# A nanobody against dihydrofolate reductase

The target was a dihydrofolate reductase from an uncultured bacterium: MIAIVVAMDKNRAIGAENKIPWRIKSDLIRLSRLTRGNVVILGRKSFDSMVWYYDKSGKRMPGAQYIVVTRNSAYKPARDNAQVAHSVQGAIALAQSLGSTICVIGGGSIFDATLPYADVIYLTEVQTSIKDEVDAYFPELDPTEWREVSREHHRKNEQDQYDTEEIVLERV

The starting binder was a 113-residue nanobody: QVQLQESGGGLVQAGGSLRLSCAASGNTSSTHVMGWYRQAPGKEREFVAAIRWSGRAYYADSVKGRFTISRDNAKNTVYLQMNSLKPEDTAVYYCASGLGEYWGQGTQVTVSS

Folding the sequences together gives this model.
Amino acid sequence: MIAIVVAMDKNRAIGAENKIPWRIKSDLIRLSRLTRGNVVILGRKSFDSMVWYYDKSGKRMPGAQYIVVTRNSAYKPARDNAQVAHSVQGAIALAQSLGSTICVIGGGSIFDATLPYADVIYLTEVQTSIKDEVDAYFPELDPTEWREVSREHHRKNEQDQYDTEEIVLERV
Amino acid sequence: QVQLQESGGGLVQAGGSLRLSCAASGNTSSTHVMGWYRQAPGKEREFVAAIRWSGRAYYADSVKGRFTISRDNAKNTVYLQMNSLKPEDTAVYYCASGLGEYWGQGTQVTVSS
Repeated sequence: MIAIVVAMDKNRAIGAENKIPWRIKSDLIRLSRLTRGNVVILGRKSFDSMVWYYDKSGKRMPGAQYIVVTRNSAYKPARDNAQVAHSVQGAIALAQSLGSTICVIGGGSIFDATLPYADVIYLTEVQTSIKDEVDAYFPELDPTEWREVSREHHRKNEQDQYDTEEIVLERV
Repeated sequence: QVQLQESGGGLVQAGGSLRLSCAASGNTSSTHVMGWYRQAPGKEREFVAAIRWSGRAYYADSVKGRFTISRDNAKNTVYLQMNSLKPEDTAVYYCASGLGEYWGQGTQVTVSS
């Protein structure tokens, strides 16, 4: 089973200025929970950002195995439980050989390429519209291909900039 | 948060059958995907089966054709029908919700030779 895990604004923006354009600790906790013990597919920029974040906190990265998608043949991921794939199809094949649930966590080009293979989307809709230079978007979903099976509103707490809608979609 | 309650474990002879149940209660927002994992003594937990809200099922190769996962969405309950049981199926079986976010306490399944 292949699951996409994504947070986006009301206009499908997922990144600005090469970073996540909000601070929502609750969504980081959700991401950690969803990826814990799973095989994780992501792009190199997203992986390097996670390594930087977890090196600063001293906490272990939650995924059991990471598959970093890059065309750079010389890239060496900064984790022992990380491997390189040079295509999305190669990443999926490698992830399937490793086991159970596959989580795709971005960035934008990885979401674009994996969407045709995804069974489920764990979508966090951040209740804002980013006005700055957006550098990545989540692709538009065909409403005839995807069925909403869960929706939950989450009020922001002291560590969240915005309210969120936690939505789960299944492929029809 | 979601609470998961397993039942139906026990002792059975090789070649026999058992049916596990998992009832979900509390915040059921994570029950769109449900699954079963198992852990034998001295081994890591392993995937057994998963089921989506729509009823589409996924199986580990070791149980394909012998085990059937199903769900009753009205009851928020997931079942694992285990047929043609083998001694190597002996384990604690755990119900899980979402992508493995939440776990039940487990139920012991023992298959005697």

The site on the target spanned strand residues including Met1, Ala3, Thr101, Tyr122, Val149 and Glu170, the helical Arg33 and Leu34, and the loop residues Asn38, Ser100 and Asp119. Numbering is sequential along each chain, without an antibody scheme.

All structures and binding effects here were inferred by computation rather than observed. Each round made replacements in the nanobody and compared the result with the reference, the best design up to that point.

## The CDR loops across the site

Round 1 combined W53G and L99F. The binder's Trp53 had rested on target Val149, its backbone hydrogen-bonded to Glu170. Leu99 had sat among target Ala3, Leu34, Thr101 and Tyr122, with a backbone hydrogen bond to Asn38. The predicted call was little change in binding, so the starting design stayed the reference. Gly53 only grazed Glu170, while Phe99 left Leu34 and reached target Met1, Ile102 and Cys103. A loss and a gain may have cancelled, or both may have been small.

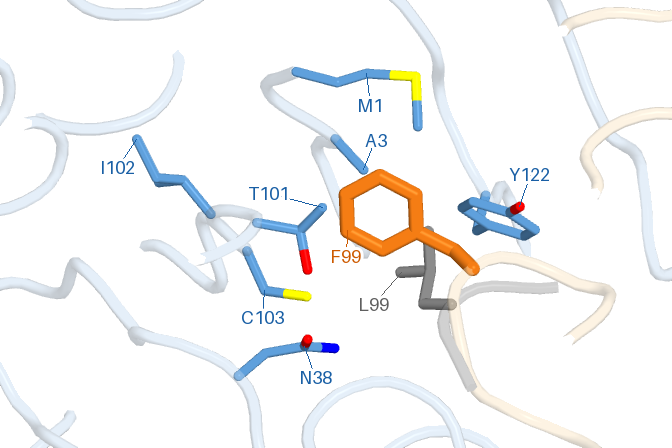
L99F beside target Met1, Ala3, Thr101 and Tyr122, with the old side chain gray, the new one orange and target residues blue. In every panel, a dashed line is a polar contact in that particular model; a bond that most other predictions lack is treated as absent in the text.

Round 2 made Y58F in CDR2, where the tyrosine had lain against target Met1. Predicted affinity diminished versus the reference. Phe58, which lacks only the hydroxyl, kept Met1 and added Asp119, so the contacts did not explain the decline.

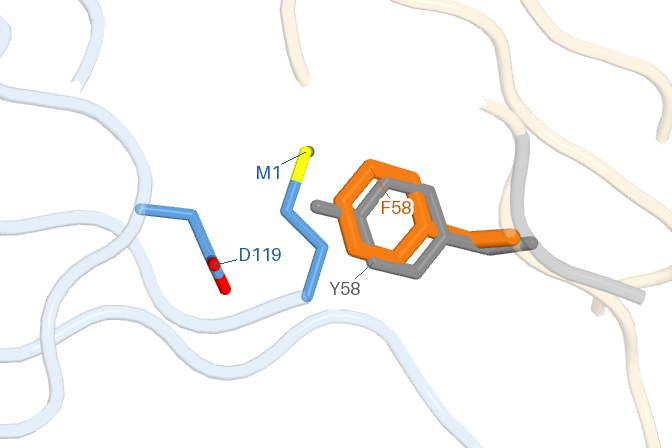
Y58F with target Met1 and Asp119.

Round 3 paired L99P with Y102M, changing the leucine nestled by target Ala3 and Tyr122 and a tyrosine that only brushed target Arg33. Relative to the reference, the pair greatly weakened the predicted association. No reliable binding geometry emerged. Proline restricts the backbone and lacks an amide hydrogen, so it may have disrupted CDR3 near Asn38, though Met102 could have contributed.

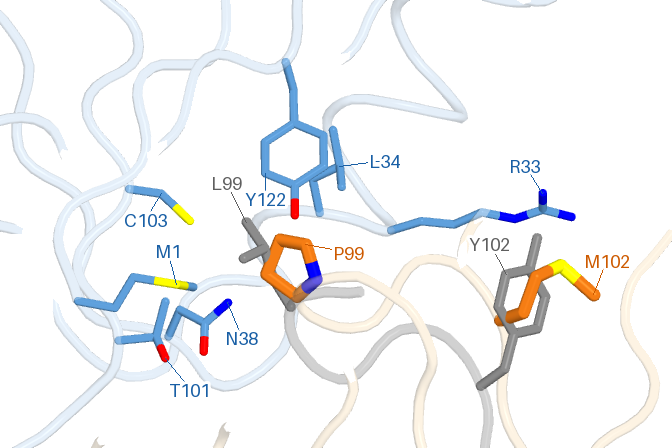
L99P and Y102M near target Arg33, Leu34, Asn38 and Tyr122.

Round 4 introduced N27F in CDR1, where the asparagine had hydrogen-bonded to target Glu152. This variant's predicted binding was far weaker than the reference's, and it could not be placed with confidence. A phenyl ring cannot replace an amide's hydrogen bond and probably made a poor neighbour for the carboxylate.

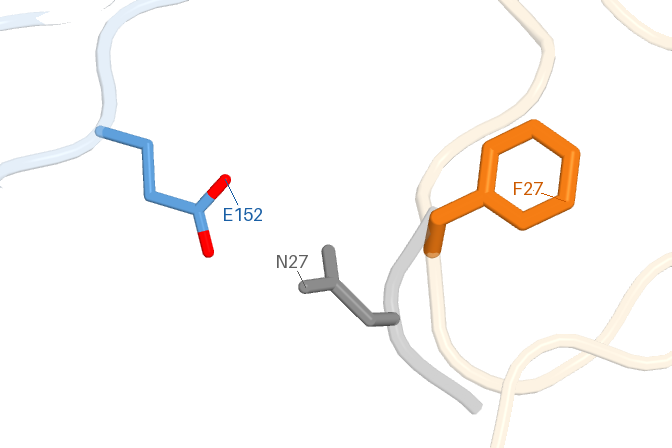
N27F laid onto the earlier design's pose, beside target Glu152.

Round 5 tried L99V, shortening the side chain that touched target Ala3, Leu34, Thr101 and Tyr122. The predicted effect on binding was about neutral, and the reference stood. Val99 exchanged Leu34 for Met1 and kept the backbone bond to Asn38. Elsewhere, binder Tyr37 and Glu44 engaged target Asn38 and Arg60, while CDR2 lost hydrogen bonds to Asp119 and Glu170. The site apparently tolerated a smaller hydrophobic residue by rearranging.

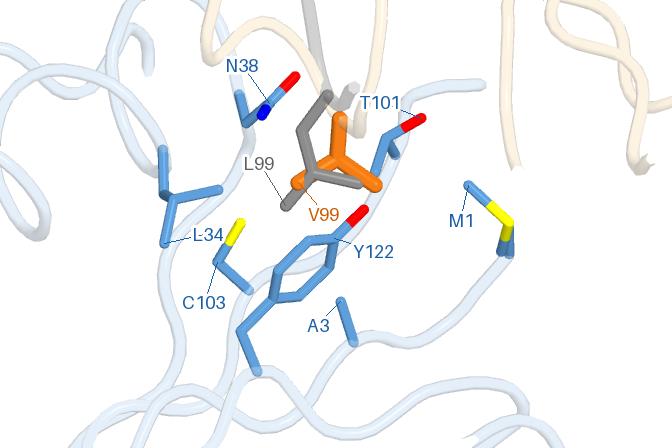
L99V among target Met1, Ala3, Leu34, Thr101 and Tyr122.

## CDR2 at Val149 and Glu170, and CDR3 near Tyr122

Round 6 combined S54L and Y58F. Ser54 had hydrogen-bonded to target Glu170 through both side chain and backbone, and Tyr58 had touched target Met1. The predicted call was greatly enhanced binding, and this design became the reference. Leu54 kept the backbone bond and lay against Arg147, Val149 and Glu170, while Phe58 touched Met1 and Asp119. Because Y58F alone had been unfavourable, leucine probably drove the gain. Charged residues have nonpolar stems, and covering these along with Val149 seemed worth more than serine's hydroxyl bond.

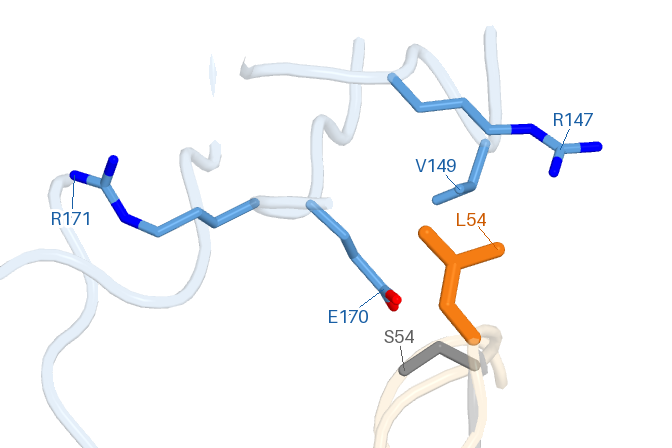
S54L with target Arg147, Val149 and Glu170.

Round 7 made W53R, replacing the ring that rested on target Val149. Predicted affinity fell below that of the reference. Arg53 kept both the Val149 contact and the backbone bond to Glu170, so the contacts offered no clear cause. Since glycine had been tolerated alongside L99F, the added charge may have mattered more than the missing ring.

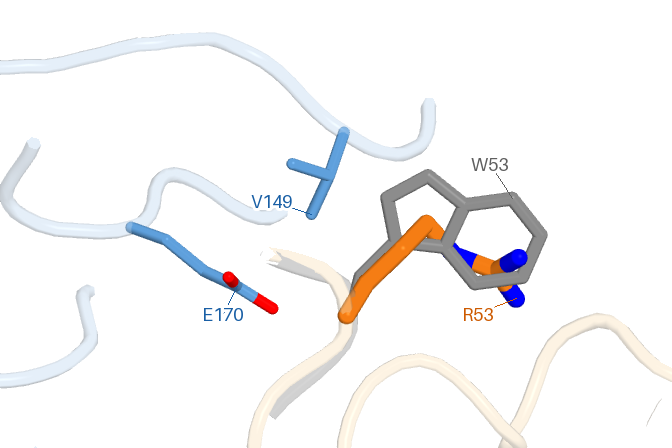
W53R with target Val149 and Glu170.

Round 8 introduced L99K and Y102K, at the leucine surrounded by target Ala3, Leu34, Thr101 and Tyr122 and the tyrosine skimming target Arg33. Together they sharply weakened the modelled association, leaving no dependable pose. Lys99 would bring a charge into largely nonpolar surroundings, and Lys102 would put a positive charge near Arg33. Either could have been responsible.

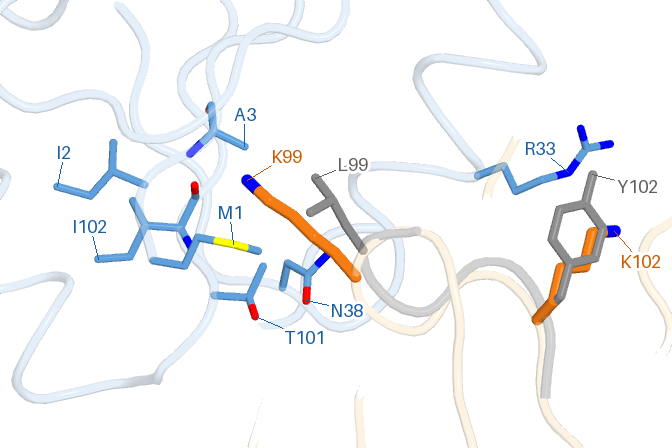
L99K and Y102K laid onto the earlier design's pose, near target Ala3, Arg33, Asn38 and Thr101.

Round 9 tested L54G, removing the side chain that covered target Arg147, Val149 and Glu170. The variant's computed binding was weaker than the reference's. Gly54 retained only the backbone bond to Glu170, which supported the idea that leucine's packing lay behind the gain in round 6.

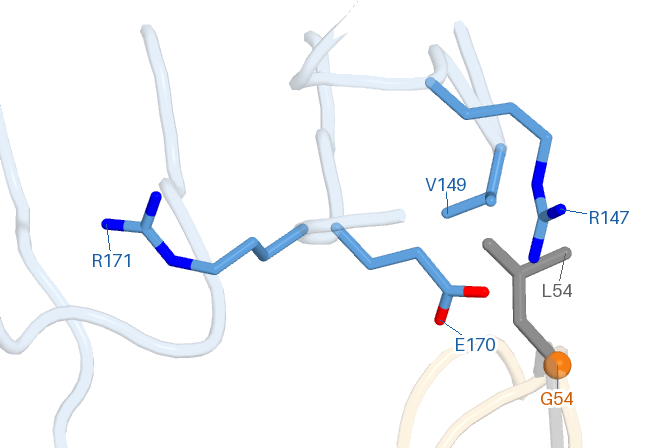
L54G with target Arg147, Val149 and Glu170.

Round 10 made L99F alone, at the leucine touching target Ala3, Leu34, Thr101 and Tyr122. The predicted effect on binding was negative. Phe99 traded Leu34 for Met1 and held the backbone bond to Asn38. Valine had made the same trade at no evident cost, so the ring's bulk or shape was a likelier cause than the lost contact.

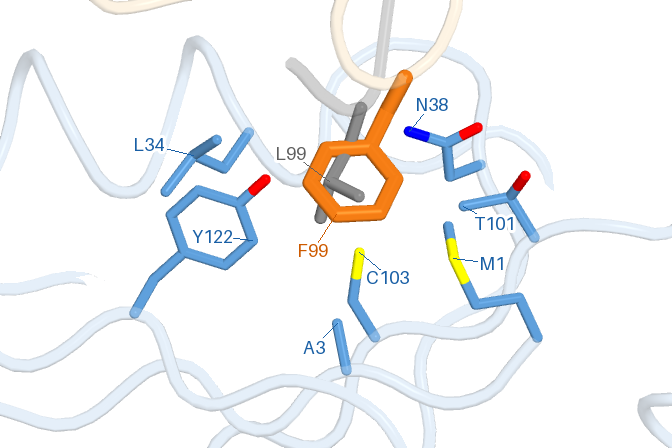
L99F among target Met1, Ala3, Leu34, Thr101 and Tyr122.

Round 11 paired G98A with E101Q. The binder's Gly98 had just reached target Tyr122, and its Glu101 had leaned on target Arg33 and Leu34. The prediction was reduced binding. Ala98 lightly touched Leu34 and Tyr122, Gln101 kept only Arg33, and the intervening Leu99 lost Ala3 and Leu34. The new methyl group may have displaced the loop, or removing the negative charge beside Arg33 may have loosened it.

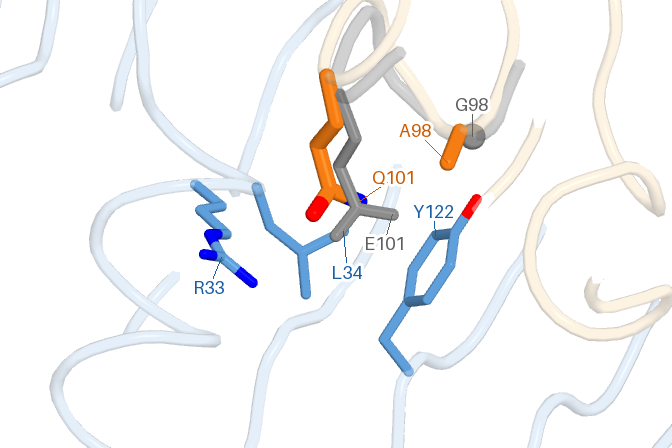
E101Q and G98A with target Arg33, Leu34 and Tyr122.

## Around Asp119 and the neighbouring strands

Round 12 combined R52H and Y102E. Arg52 had formed a salt bridge with target Glu170 and hydrogen bonds to the backbones of Asp119 and Arg171, whereas Tyr102 had hardly touched target Arg33. Predicted affinity dropped far below the reference's, with no trustworthy pose. Histidine may have been too short for arginine's bonds and too polar to compensate by packing, but its effect could not be separated from that of Glu102.

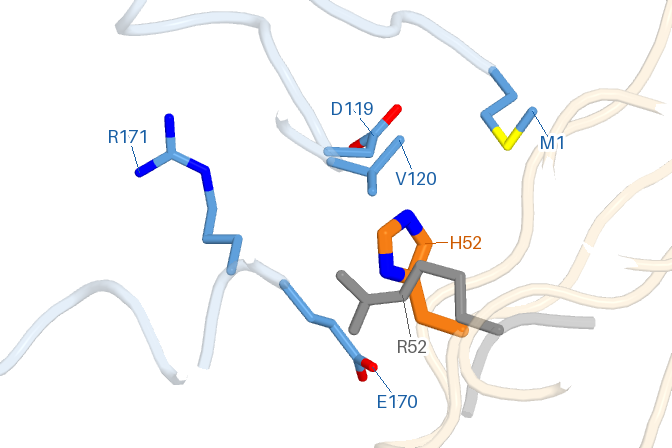
R52H with target Asp119, Glu170 and Arg171.

Round 13 introduced H32N and R56N. In the reference, His32 lay against target Val149 and Ser150, and Arg56 formed a salt bridge with target Asp119. The pair strengthened the predicted association and became the new reference. Asn32 touched Val149 and Val168 and hydrogen-bonded to Ser150, Asn56 made no lasting contact, and binder Tyr102 gained a hydrogen bond to target Arg33. The compact amide may have fitted the strand better, though neither replacement was isolated. The salt bridge was evidently dispensable.

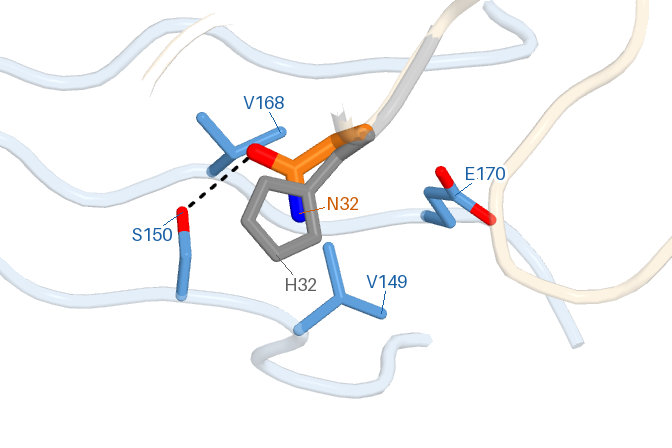
H32N with target Val149, Ser150 and Val168.

Round 14 made W53R in this new background, where tryptophan still rested on target Val149. The variant's predicted binding was weaker than the reference's. Arg53 kept the backbone bond to Glu170 but lost Val149. Binder Ser29 gained a bond to target Glu152, while binder Phe47 and Tyr102 lost their contacts with Ser100 and Arg33. Arginine had fared poorly with or without touching Val149, again suggesting that its charge was unsuitable here.

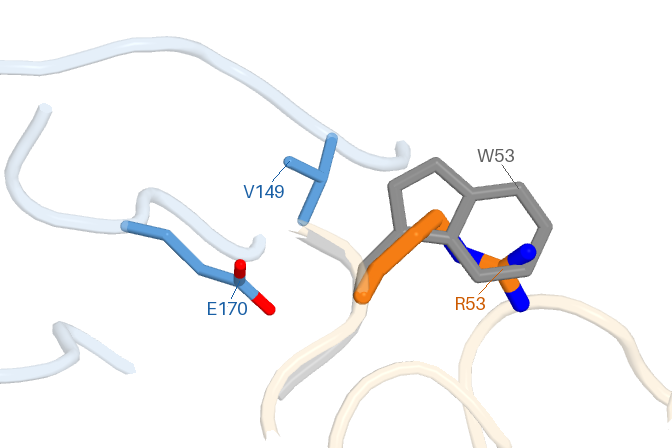
W53R beside target Val149 and Glu170.

Round 15 paired R52K with L99F. Arg52 had bonded to target Asp119, Glu170 and Arg171, and Leu99 had occupied its niche by target Ala3, Leu34 and Tyr122. The computed effect on binding was roughly neutral, leaving the reference in place. Lys52 kept the bonds to the target backbone and packed against Val120 and Glu170 without the salt bridge. Phe99 again swapped Leu34 for Met1. As L99F alone had been unfavourable, lysine or small gains at binder Ser29, Val33 and Phe47 may have offset it.

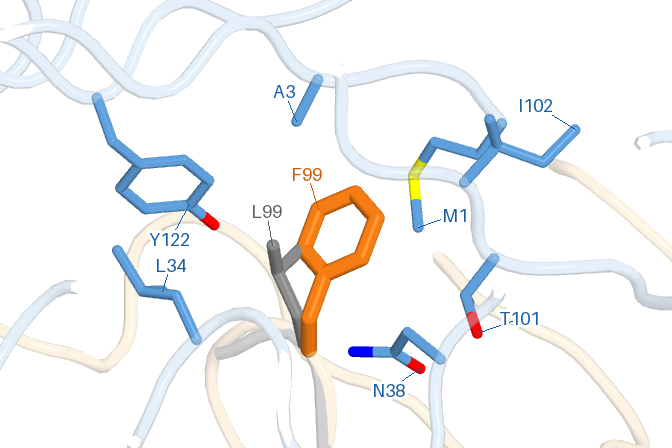
L99F with target Met1, Ala3, Leu34, Thr101 and Tyr122.

Round 16 tried R52L, replacing the arginine that paired with target Glu170 and bonded to the backbones of Asp119 and Arg171. The predicted call was enhanced binding, making this the reference. Leu52 gave up those polar bonds and settled against Met1, Asp119 and Glu170, while binder Asn32 lost target Val168 and binder Tyr102 lost its bond to Arg33. Burying a charge means stripping away water, and arginine's bonds may have repaid that cost less well than simple nonpolar packing.

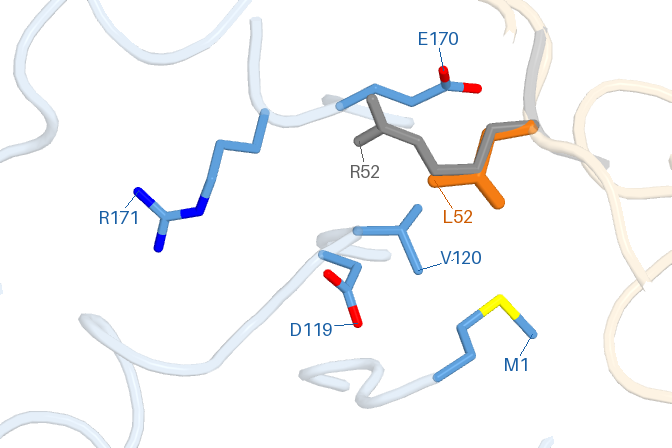
R52L with target Met1, Asp119, Glu170 and Arg171.

Round 17 combined L52E and F58L. Both old residues had touched target Met1 and Asp119, and Leu52 also Glu170. Predicted affinity was greatly diminished versus the reference, and no credible pose remained. Glu52 would face the acidic Asp119 and Glu170, so repulsion was plausible, although losing the ring at 58 could also have mattered.

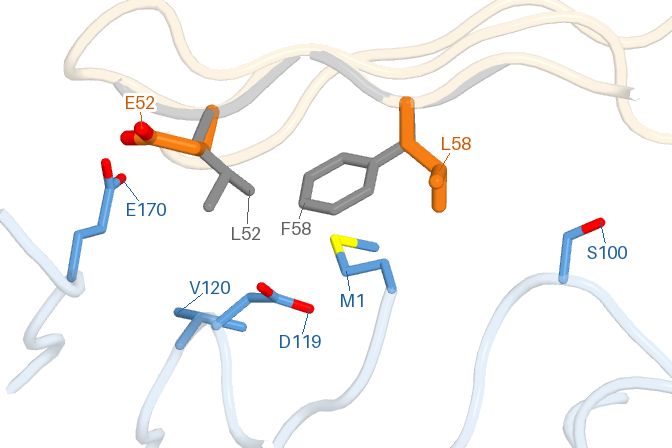
L52E and F58L laid onto the earlier design's pose, near target Met1, Asp119 and Glu170.

Round 18 paired L52R with G98A. Leu52 had lain against target Met1, Asp119 and Glu170, and Gly98 had skimmed target Tyr122. Relative to the reference, the pair greatly weakened the predicted association. Arg52 recovered its bonds to the backbones of Asp119 and Arg171, but not the salt bridge, and Ala98 grazed Leu34 and Tyr122. Even new CDR1 hydrogen bonds to target Glu152 did not compensate. Undoing round 16 probably explained part of the loss, and Ala98 may have added to it.

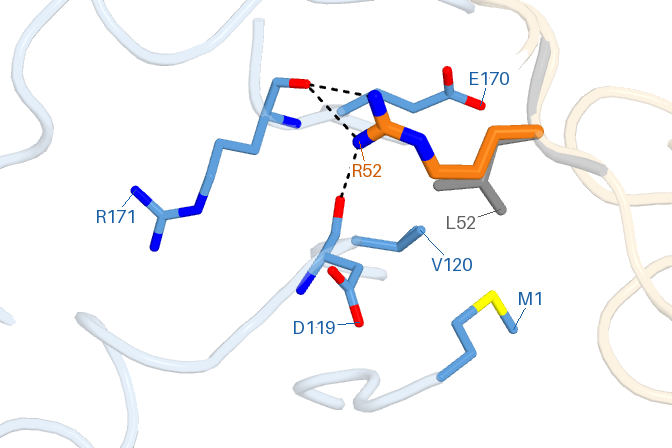
L52R with target Met1, Asp119, Val120, Glu170 and Arg171.

## What the target wants from a binder

The best design came from round 16 and carried H32N, R52L, S54L, R56N and Y58F. It had a confidently modelled interface and was predicted to bind far better than the start.

Its sequence was: QVQLQESGGGLVQAGGSLRLSCAASGNTSSTNVMGWYRQAPGKEREFVAAILWLGNAFYADSVKGRFTISRDNAKNTVYLQMNSLKPEDTAVYYCASGLGEYWGQGTQVTVSS

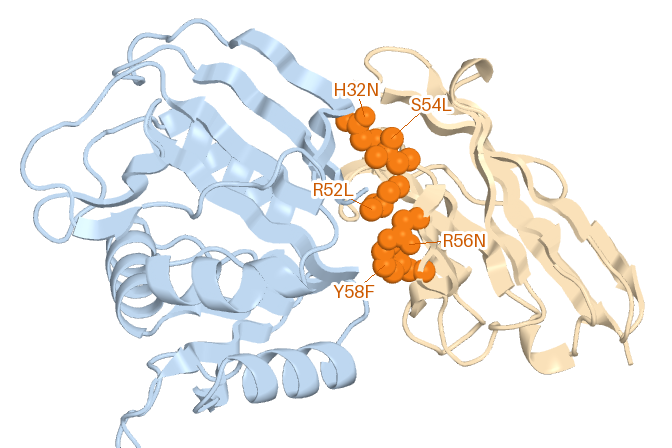
The whole final complex, with the target pale blue, the binder pale orange and side chains that differ from the start as orange spheres.

The predictions favoured nonpolar CDR2 side chains, even against charged target residues: Leu54 over Arg147, Val149 and Glu170, and Leu52 against Met1, Asp119 and Glu170. Binder Trp53 covered target Val149, and the backbones at 53 and 54 bonded to Glu170. Binder Val33 and Phe58 also met Met1, although Phe58 showed no benefit alone.

In CDR3, they favoured an aliphatic residue at 99, leucine or valine, against target Ala3, Thr101 and Tyr122, with its backbone bonded to Asn38. They also supported keeping binder Gly98, and Glu101 for its salt bridge to target Arg33. In CDR1, small polar residues were preferred, with Asn27 retained and Asn32, introduced together with Asn56, bonding to target Ser150.

The predictions argued against phenylalanine at 27, arginine at 53, glycine at 54 and, less consistently, phenylalanine at 99. Histidine or glutamate at 52, leucine at 58, alanine at 98, proline or lysine at 99, glutamine at 101 and replacements of Tyr102 all appeared in unfavourable pairs, so they warrant caution, though their individual effects remained uncertain.